# Mutating a minibinder against a peptidase M23 domain-containing protein

The target is a peptidase M23 domain-containing protein from *Pedobacter antarcticus*.

Target sequence: MVMIVQYPHTLKFDSASGATTEIDENGDTVIIPGVTTTVEVQCRFEPNSKGQFLISNDGLQLYYAWKVYMPLGEVKLQSGMVITGFQNQDVIAFGTVQRFSEGQLNSTAWL

Starting binder: NSNPMKVSKKTIKLMQRLFKDLGSERGAIVSVGVAAGNPKRLKEAKEVLGDEKADELAKDLQKYPDEALHVATILYRQ

The two are predicted to dock like this:
């Protein structure tokens, strides 16, 4: 009997960055879109309910809000990427990847 | 720019209003949630923008949900 769905959530992000900003004649910021491709990955978002920290290479404590597990080799995320977390039709997380690591069983991202 | 955004300038300004009033993280969550048709996120947008503008936002974003995500990503990085 299966009691737990391993990857019940979806992670989405833009795979291409072509957008720029310009200032129009009224001084307003205008977003000029590039070619947009959305990548979707099945995953599990887990909140940092225990208040744990990452330790940077400099020894600094870095807070994270979410730990995200995904199938090994499905995608390679990089620090600085902006990702969105979905549970069905709800957005449950939006943030920047602070760290990405490939383990033996799955890949992990911290936001 | 050979391919202008299908999401209007007016809609982008409404998203910017959400980001300003709710903060970048929550503004992005609400904007993308509205684009996905989530009624809870629409209610949150109404609390900031009022019913009429929130409904206008939802109508436009739901036509182009991938662009909504793209715009939210750009605004979040600012």
């Amino acid at each position: 009997m299966v009691m737990i769905v391993q990857y019940p959530h979806t992670l989405k992000f833009d795979s291409a960055s072509g957008a720029t900003t310009e200032i129009d004649e009224n001084g307003d910021t205008v977003i000029i879109p590039g070619v947009t491709t959305t990548v979707e990955v099945q995953c599990r978002f887990e909140p940092n309910s225990k208040g744990q920290f990452l330790i940077s290479n400099d020894g600094l404590q870095l807070y994270y809000a979410w730990k995200v597990y995904m199938p090994l080799g499905e995608v390679k995320l990089q620090s600085g990427m902006v990702i969105t977390g979905f549970q069905n039709q709800d957005v449950i997380a939006f943030g920047t990847v602070q760290r990405f690591s490939e383990g033996q069983l799955n890949s992990t991202a911290w936001l | 720019n050979s391919n202008p955004m299908k999401v209007s300038k007016k809609t982008i300004k409404l998203m910017q209003r959400l980001f300003k009033d709710l903060g970048s993280e929550r503004g992005a969550i609400v904007s993308v949630g509205v684009a996905a048709g989530n009624p809870k996120r629409l209610k949150e947008a109404k609390e900031v923008l009022g019913d009429e503008k929130a409904d206008e936002l939802a109508k436009d974003l739901q036509k182009y949900p991938d662009e909504a995500l793209h715009v939210a990503t750009i605004l979040y990085r600012q």

All structures and outcomes here are computed predictions, and none has been checked by experiment.

## Trial 1: M5Q+A36R+L69A

With M5Q+A36R+L69A, predicted binding is much weaker than for the starting design, which serves as the reference. In the reference, binder Met5 rests against target Pro33, Ala36 grazes target Gln89, and Leu69, in helix 5, lies on target Lys12 and Thr84. The mutant cannot be placed reliably. Lost hydrophobic packing or crowding by the arginine could each explain this.

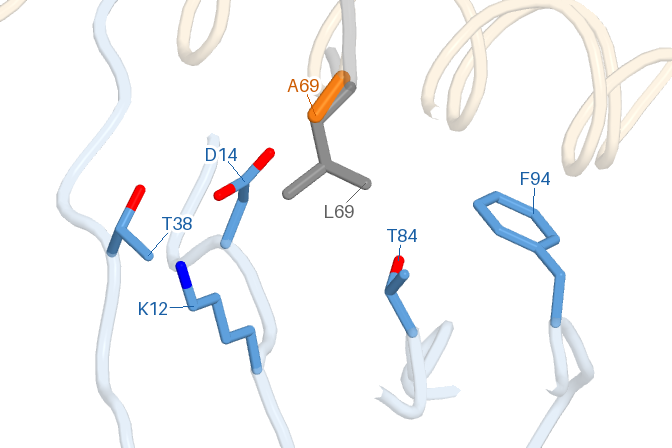
L69A near target Lys12, Thr84 and Phe94, with the old side chain in gray, the new one in orange and target residues in blue. Throughout, dashed lines are the polar contacts of just the one model drawn; the text follows the consensus of the predictions, so the two can differ.

## Trial 2: D66T+H70K

The D66T+H70K mutant is predicted to bind worse. In helix 5, binder His70 packs against target Asp14 and Thr36 and hydrogen-bonds to Asp14. Lysine still touches Asp14 but hydrogen-bonds to Thr36 instead, while Thr66 remains peripheral. New contacts from helix 1 to target Thr29 and Ile31 do not compensate. The histidine ring may fit here better than a flexible chain.

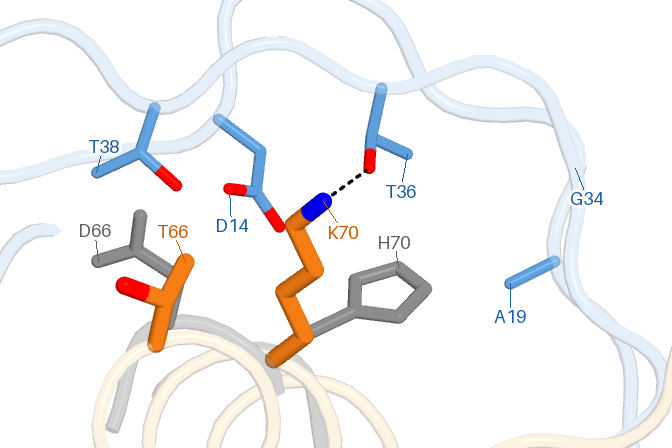
H70K and D66T beside target Asp14, Thr36 and Thr38.

## Trial 3: N1S+R41A

The predicted effect of N1S+R41A is strongly negative, and no dependable pose emerges. Binder Asn1 has no lasting contact to lose. Arg41, in helix 3, forms a salt bridge with target Asp90 and a hydrogen bond to the target's Val91 backbone. Alanine can make neither, so R41A is the likelier cause.

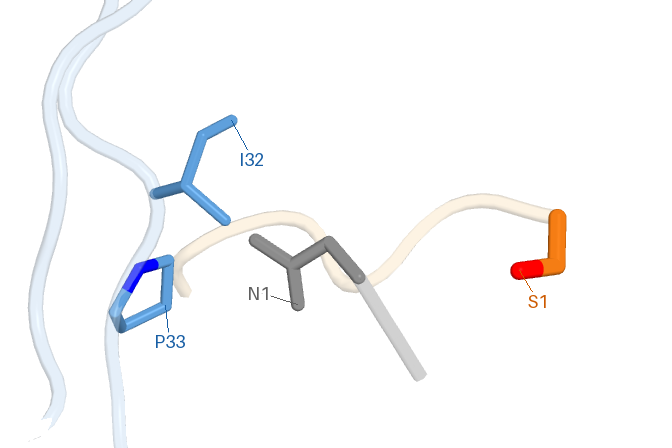
N1S near target Ile32 and Pro33, with the variant overlaid on the reference pose.

## Trial 4: M5V+V32Y

M5V+V32Y is expected to be a far weaker binder. The binder's Val32, in helix 2, sits against target Phe86 and Val91, where tyrosine may be too bulky. Valine at position 5 also has less reach than methionine toward target Pro33. Without a trustworthy pose, neither explanation can be confirmed.

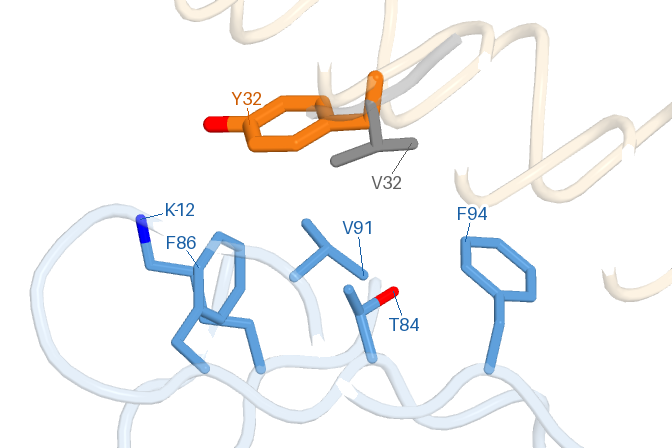
V32Y among target Thr84, Phe86, Val91 and Phe94.

## Trial 5: D66L+T73Q

With D66L+T73Q, the modelled interface deteriorates sharply and the binder's position becomes uncertain. Binder Asp66 only brushes target Thr36 and Thr38, whereas Thr73 packs against target Val82. A long, polar glutamine may suit that nonpolar contact poorly, although losing the charge at position 66 could also matter.

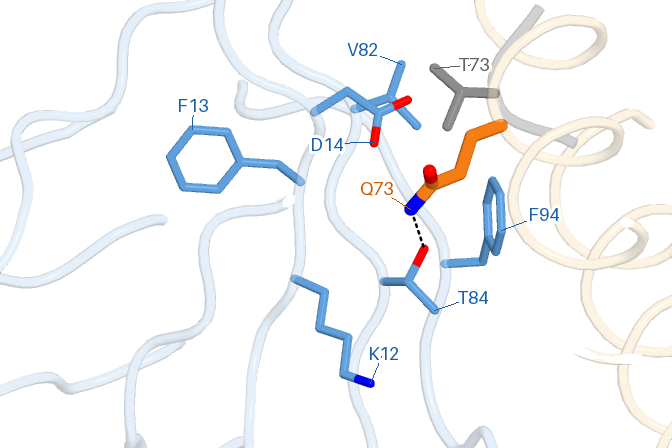
T73Q near target Asp14, Val82 and Thr84.

## Trial 6: E25L+T73V+R77Y

Predicted binding is weaker for E25L+T73V+R77Y. Binder Leu25 settles onto target Phe94, which glutamate hardly reached. Val73 and Tyr77 retain the packing on target Val82, and Tyr77 adds a hydrogen bond to the target's Gly80 backbone. Elsewhere, binder His70 gains target Pro33 and Ile29 loses Phe94. These mostly favorable-looking changes do not explain the decline.

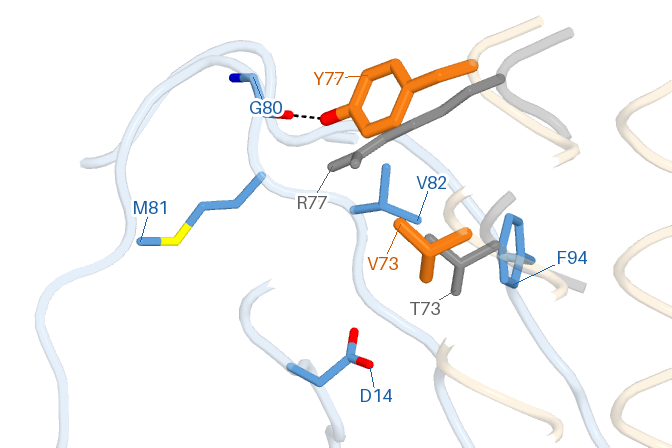
T73V and R77Y beside target Gly80, Met81 and Val82.

## Trial 7: E25D+R41Q

E25D+R41Q is predicted to bind far worse, and no convincing complex forms in the model. Binder Glu25 is marginal to the interface, just reaching target Phe94. Glutamine at position 41 can donate hydrogen bonds but lacks the charge to pair with target Asp90. As with alanine, losing that salt bridge is a plausible cause.

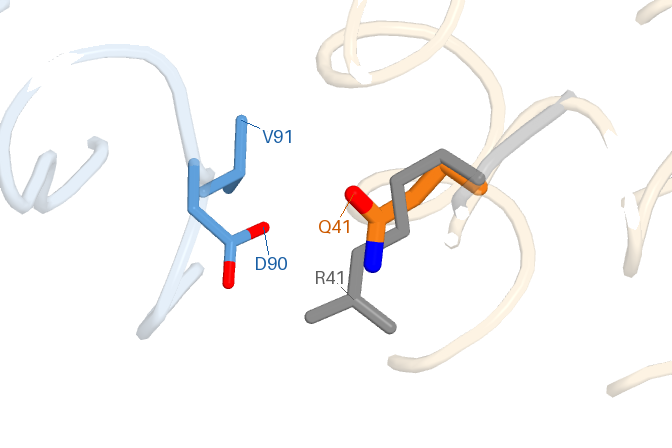
R41Q near target Asp90 and Val91, with the variant overlaid on the reference pose.

## Trial 8: E25D+R41K+Q78A

The predicted effect of E25D+R41K+Q78A is negative. A pose survives, but none of the new residues holds a steady contact, so the binder's links from position 41 to target Asp90 and Val91 disappear. Contacts shift elsewhere, with binder Val32 replacing Ile29 on target Phe94.

Trial 7 also contains E25D and fares worse, which suggests that positive charge at position 41 helps even without a stable salt bridge. Arginine's longer reach and broad guanidinium group may be what secures the pairing.

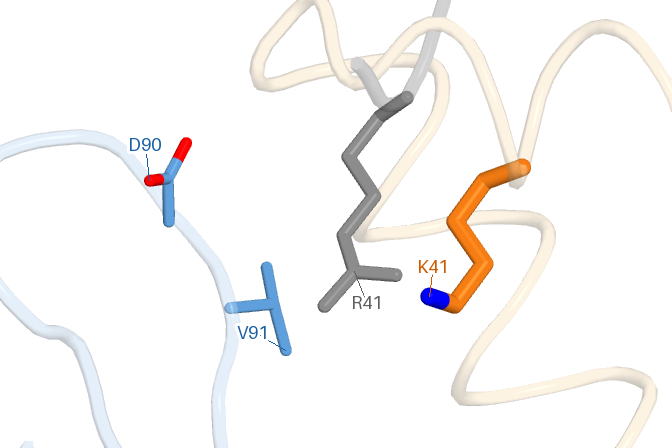
R41K beside target Asp90 and Val91.

## Trial 9: I29K+Y76L

For I29K+Y76L, the modelled interface deteriorates severely, leaving no reliable pose. Binder Ile29 covers target Val91 and Phe94, and Tyr76 spans target Val82, Phe94 and Gly95. The mutations put a charge against this hydrophobic surface and remove an aromatic ring from it. Either could be costly.

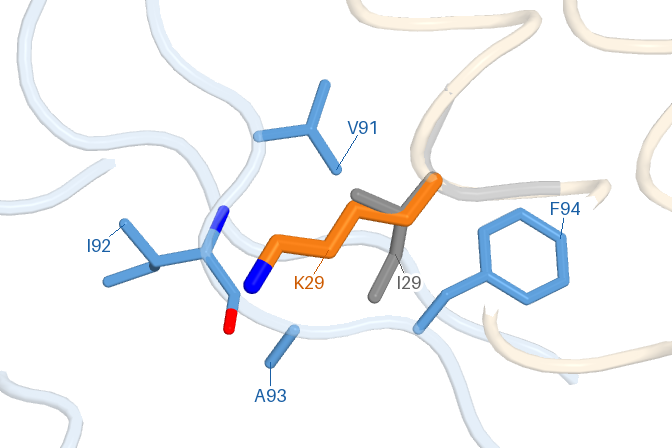
I29K near target Val91, Ile92 and Phe94, with the variant overlaid on the reference pose.

## Trial 10: P4L+I12T+L69I

With P4L+I12T+L69I, predicted binding is stronger, and this design becomes the reference. Binder Thr12, in helix 1, packs against target Ile31, which isoleucine only grazed. Ile69 keeps the contact with target Lys12 and exchanges Thr84 for Phe86, a natural partner for a branched hydrocarbon. Leu4, like proline, skims target Pro33. Closer packing may explain the gain, but no single mutation can be credited.

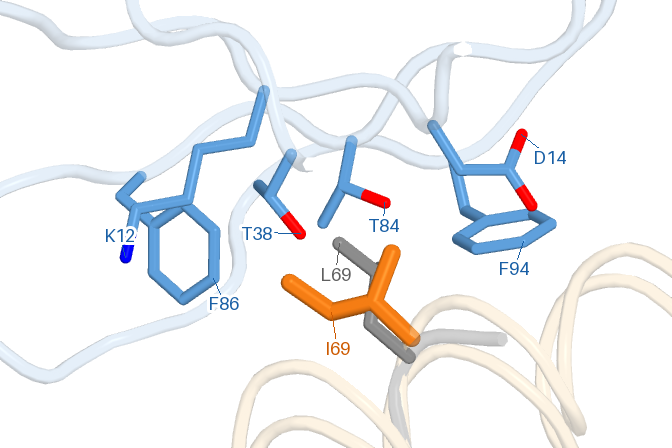
L69I among target Lys12, Thr84 and Phe86.

## Trial 11: K13R+E25Q+D66N

K13R+E25Q+D66N is expected to be a weaker binder than the new reference. Binder Lys13 forms a salt bridge with target Asp28, but arginine makes no lasting contact despite having the same charge. Gln25 gains a hydrogen bond to the target's Phe94 backbone, and Asn66 keeps the packing on target Thr38. The lost salt bridge may outweigh the new bond, and neutralizing position 66 may contribute.

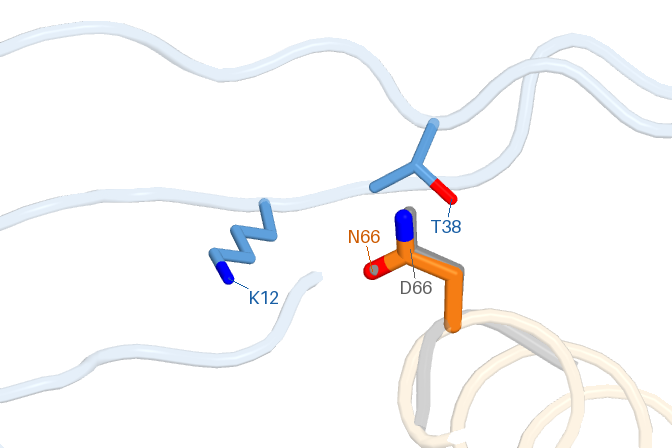
D66N beside target Lys12 and Thr38.

## Trial 12: E25A+Y76N

Predicted binding is far weaker with E25A+Y76N, and the model cannot settle on a placement. Binder Glu25 has little contact to give up. Asparagine, however, is too small and polar to reproduce Tyr76's coverage of target Val82, Phe94 and Gly95, making it the more probable cause.

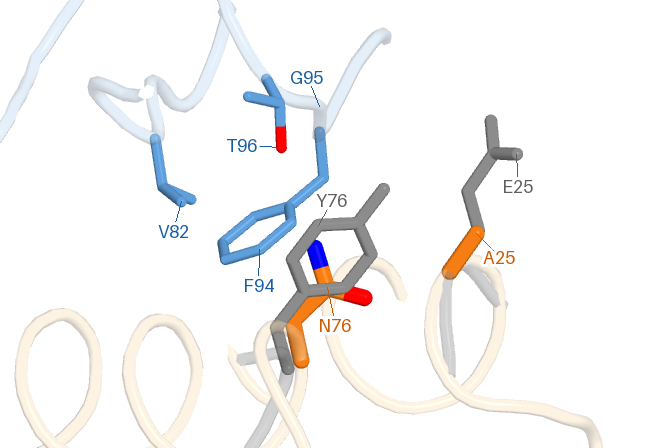
Y76N and E25A near target Val82, Phe94 and Gly95, with the variant overlaid on the reference pose.

## Trial 13: H70L+A72M

The H70L+A72M mutant is predicted to bind much worse and has no credible pose. Leucine cannot supply binder His70's hydrogen bond to target Asp14. Binder Ala72 already touches target Phe94 with just a methyl group, so methionine may not have room.

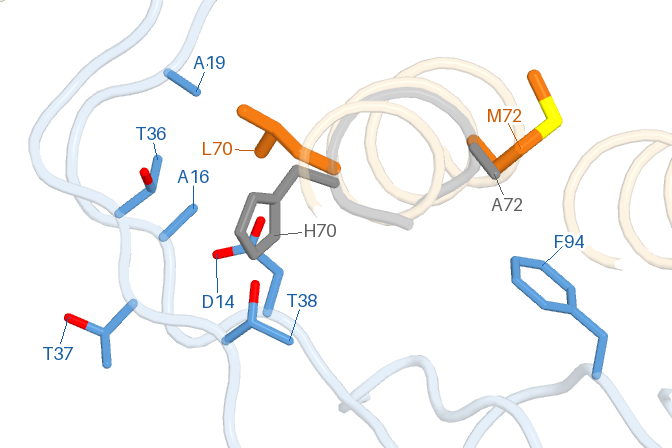
H70L and A72M with target Asp14, Thr36 and Phe94.

## Trial 14: A36T+L75A

A36T+L75A has a large negative predicted effect, leaving the binding mode unresolved. Binder Leu75 lies against target Ile31, and alanine probably falls short of it. Threonine also adds a branched side chain to helix 2, where Ala36 lightly touches target Phe86 and Gln89.

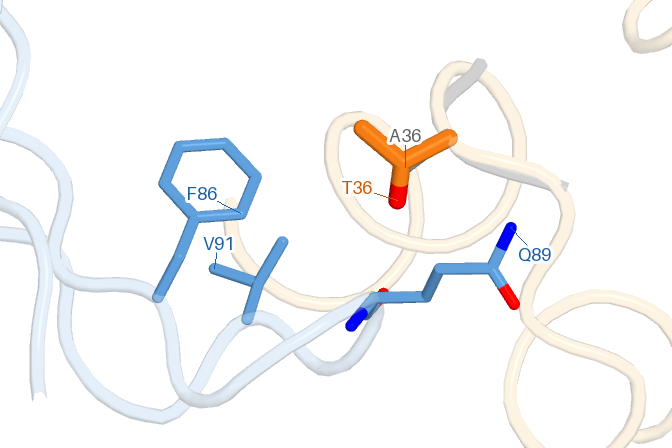
A36T near target Phe86, Gln89 and Val91, with the variant overlaid on the reference pose.

## Trial 15: Q16R+N38K+Y76Q

With Q16R+N38K+Y76Q, the modelled interface deteriorates greatly and no firm pose remains. In the reference, binder Gln16 only brushes target Thr29, and Asn38 does the same at target Gln89 and Asp90. Tyr76 is much more engaged. Leucine, asparagine and now glutamine at that position all accompany large predicted losses, suggesting that the ring matters, though none is tested alone.

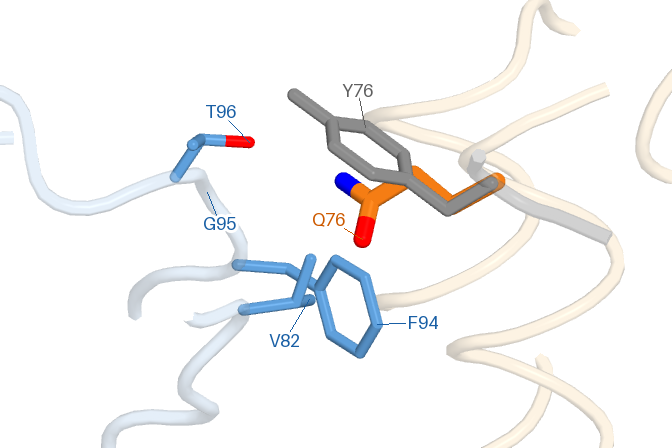
Y76Q near target Val82, Phe94 and Gly95, with the variant overlaid on the reference pose.

## Trial 16: L4V+R77A

L4V+R77A is expected to be a much weaker binder. Position 4 stays marginal at target Pro33. In the reference, binder Arg77 packs against target Val82 and hydrogen-bonds to the target's Gly80 backbone, and alanine loses both interactions. Binder Asp66 and Ile69 also release target Thr38 and Lys12, respectively, despite new polar contacts elsewhere with target Asp28 and Asp90. Arg77 may therefore help seat helix 5 as a whole.

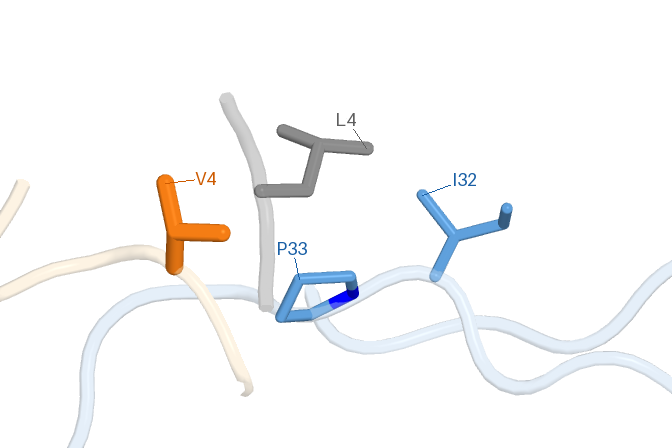
L4V beside target Ile32 and Pro33.

## Trial 17: D66E+E67F+H70F

The D66E+E67F+H70F mutant is predicted to bind far worse, and its placement is unreliable. Phenylalanine keeps a ring at binder position 70 but cannot hydrogen-bond to target Asp14, a bond also missing with lysine and impossible with leucine. Added bulk at binder positions 66 and 67, beside target Thr38 and Pro33, could contribute too.

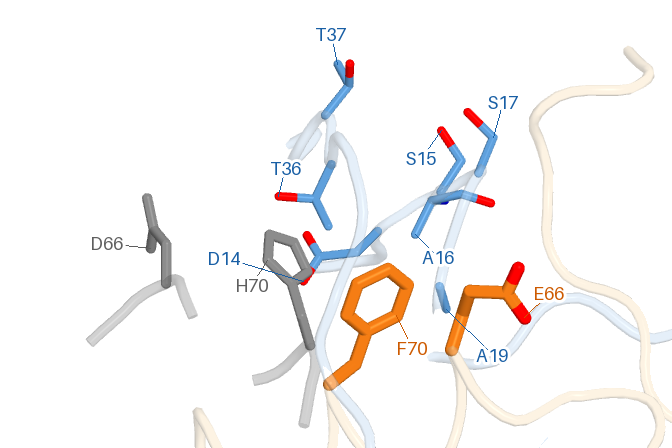
H70F and D66E near target Asp14, Ala19 and Thr36.

## Trial 18: A72S+L75I

For A72S+L75I, predicted binding is much weaker, with no well-defined pose. Serine brings a hydroxyl to the binder's contact with target Phe94, and isoleucine moves the branch point of the side chain facing target Ile31. Both are also less favorable in helices than the residues they replace, so either packing or helix stability may suffer.

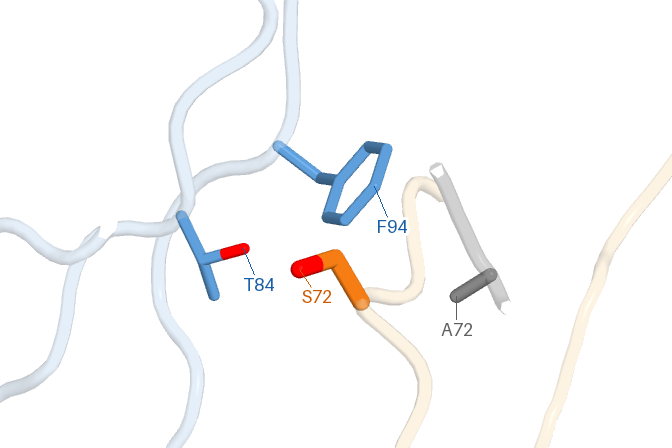
A72S near target Thr84 and Phe94, with the variant overlaid on the reference pose.

## Trial 19: L4I+G33A

With L4I+G33A, the modelled interface improves greatly, and both mutations are kept. Binder Ala33 packs against target Val91, which glycine scarcely touched, while Ile4 has no steady target contact. The gain comes even though binder Ile29 loses target Phe94 and Arg41 loses its hydrogen bond to the target's Val91 backbone. Alanine plausibly fills a small gap and stiffens helix 2, although its effect is not separated from that of L4I.

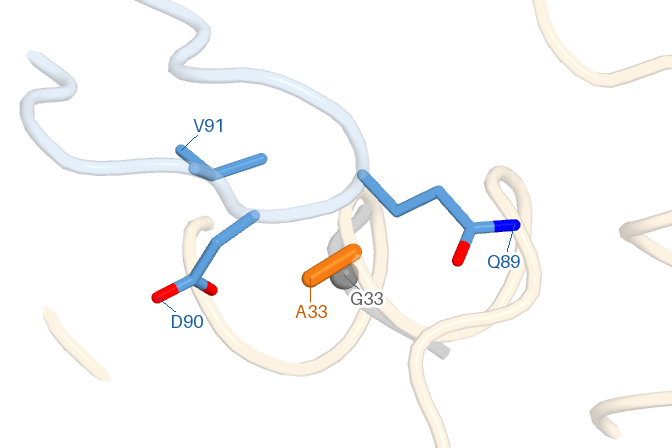
G33A beside target Gln89, Asp90 and Val91.

## The best design

The trial 19 design is the best overall, differing from the start by P4I+I12T+G33A+L69I. It is predicted to bind far better than the starting design, and its interface is modelled with confidence.

Final binder: NSNIMKVSKKTTKLMQRLFKDLGSERGAIVSVAVAAGNPKRLKEAKEVLGDEKADELAKDLQKYPDEAIHVATILYRQ

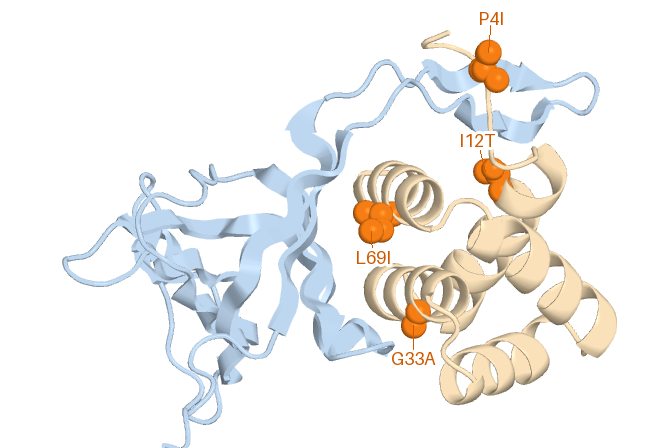
The final complex, with the target in pale blue, the binder in pale orange and side chains that differ from the start as orange spheres.

## What this target wants from a binder

The predictions favor close nonpolar packing on the target's strands at Val82, Phe86, Val91 and Phe94. Binder helix 2 provides it through Ala28, Ile29, Val32 and Ala33, and helix 5 through Ile69, Ala72, Thr73 and Tyr76. Positions 33 and 72 appear to suit a methyl group, positions 29, 32, 69 and 73 a compact branched side chain, and position 76 an aromatic ring. Another patch, target Val30 to Pro33, is covered by binder Met5, Lys9, Thr12, Ile74 and Leu75.

Around this packing, the predictions favor specific polar partners. Binder Arg41 pairs with target Asp90, Lys13 with target Asp24 and Asp28, and Asp66 with target Lys12. Binder His70 hydrogen-bonds to target Asp14, and the long side chain of Arg77 lies against target Val82.

The changes to avoid appear to be trimming binder positions 69 and 75 to 77, enlarging 32 or 72, placing charge or extra polarity on the hydrophobic surface, and replacing His70. Even exchanging lysine and arginine at position 13 or 41 loses a modelled salt bridge. Because every trial combines mutations, these preferences for individual positions remain inferences.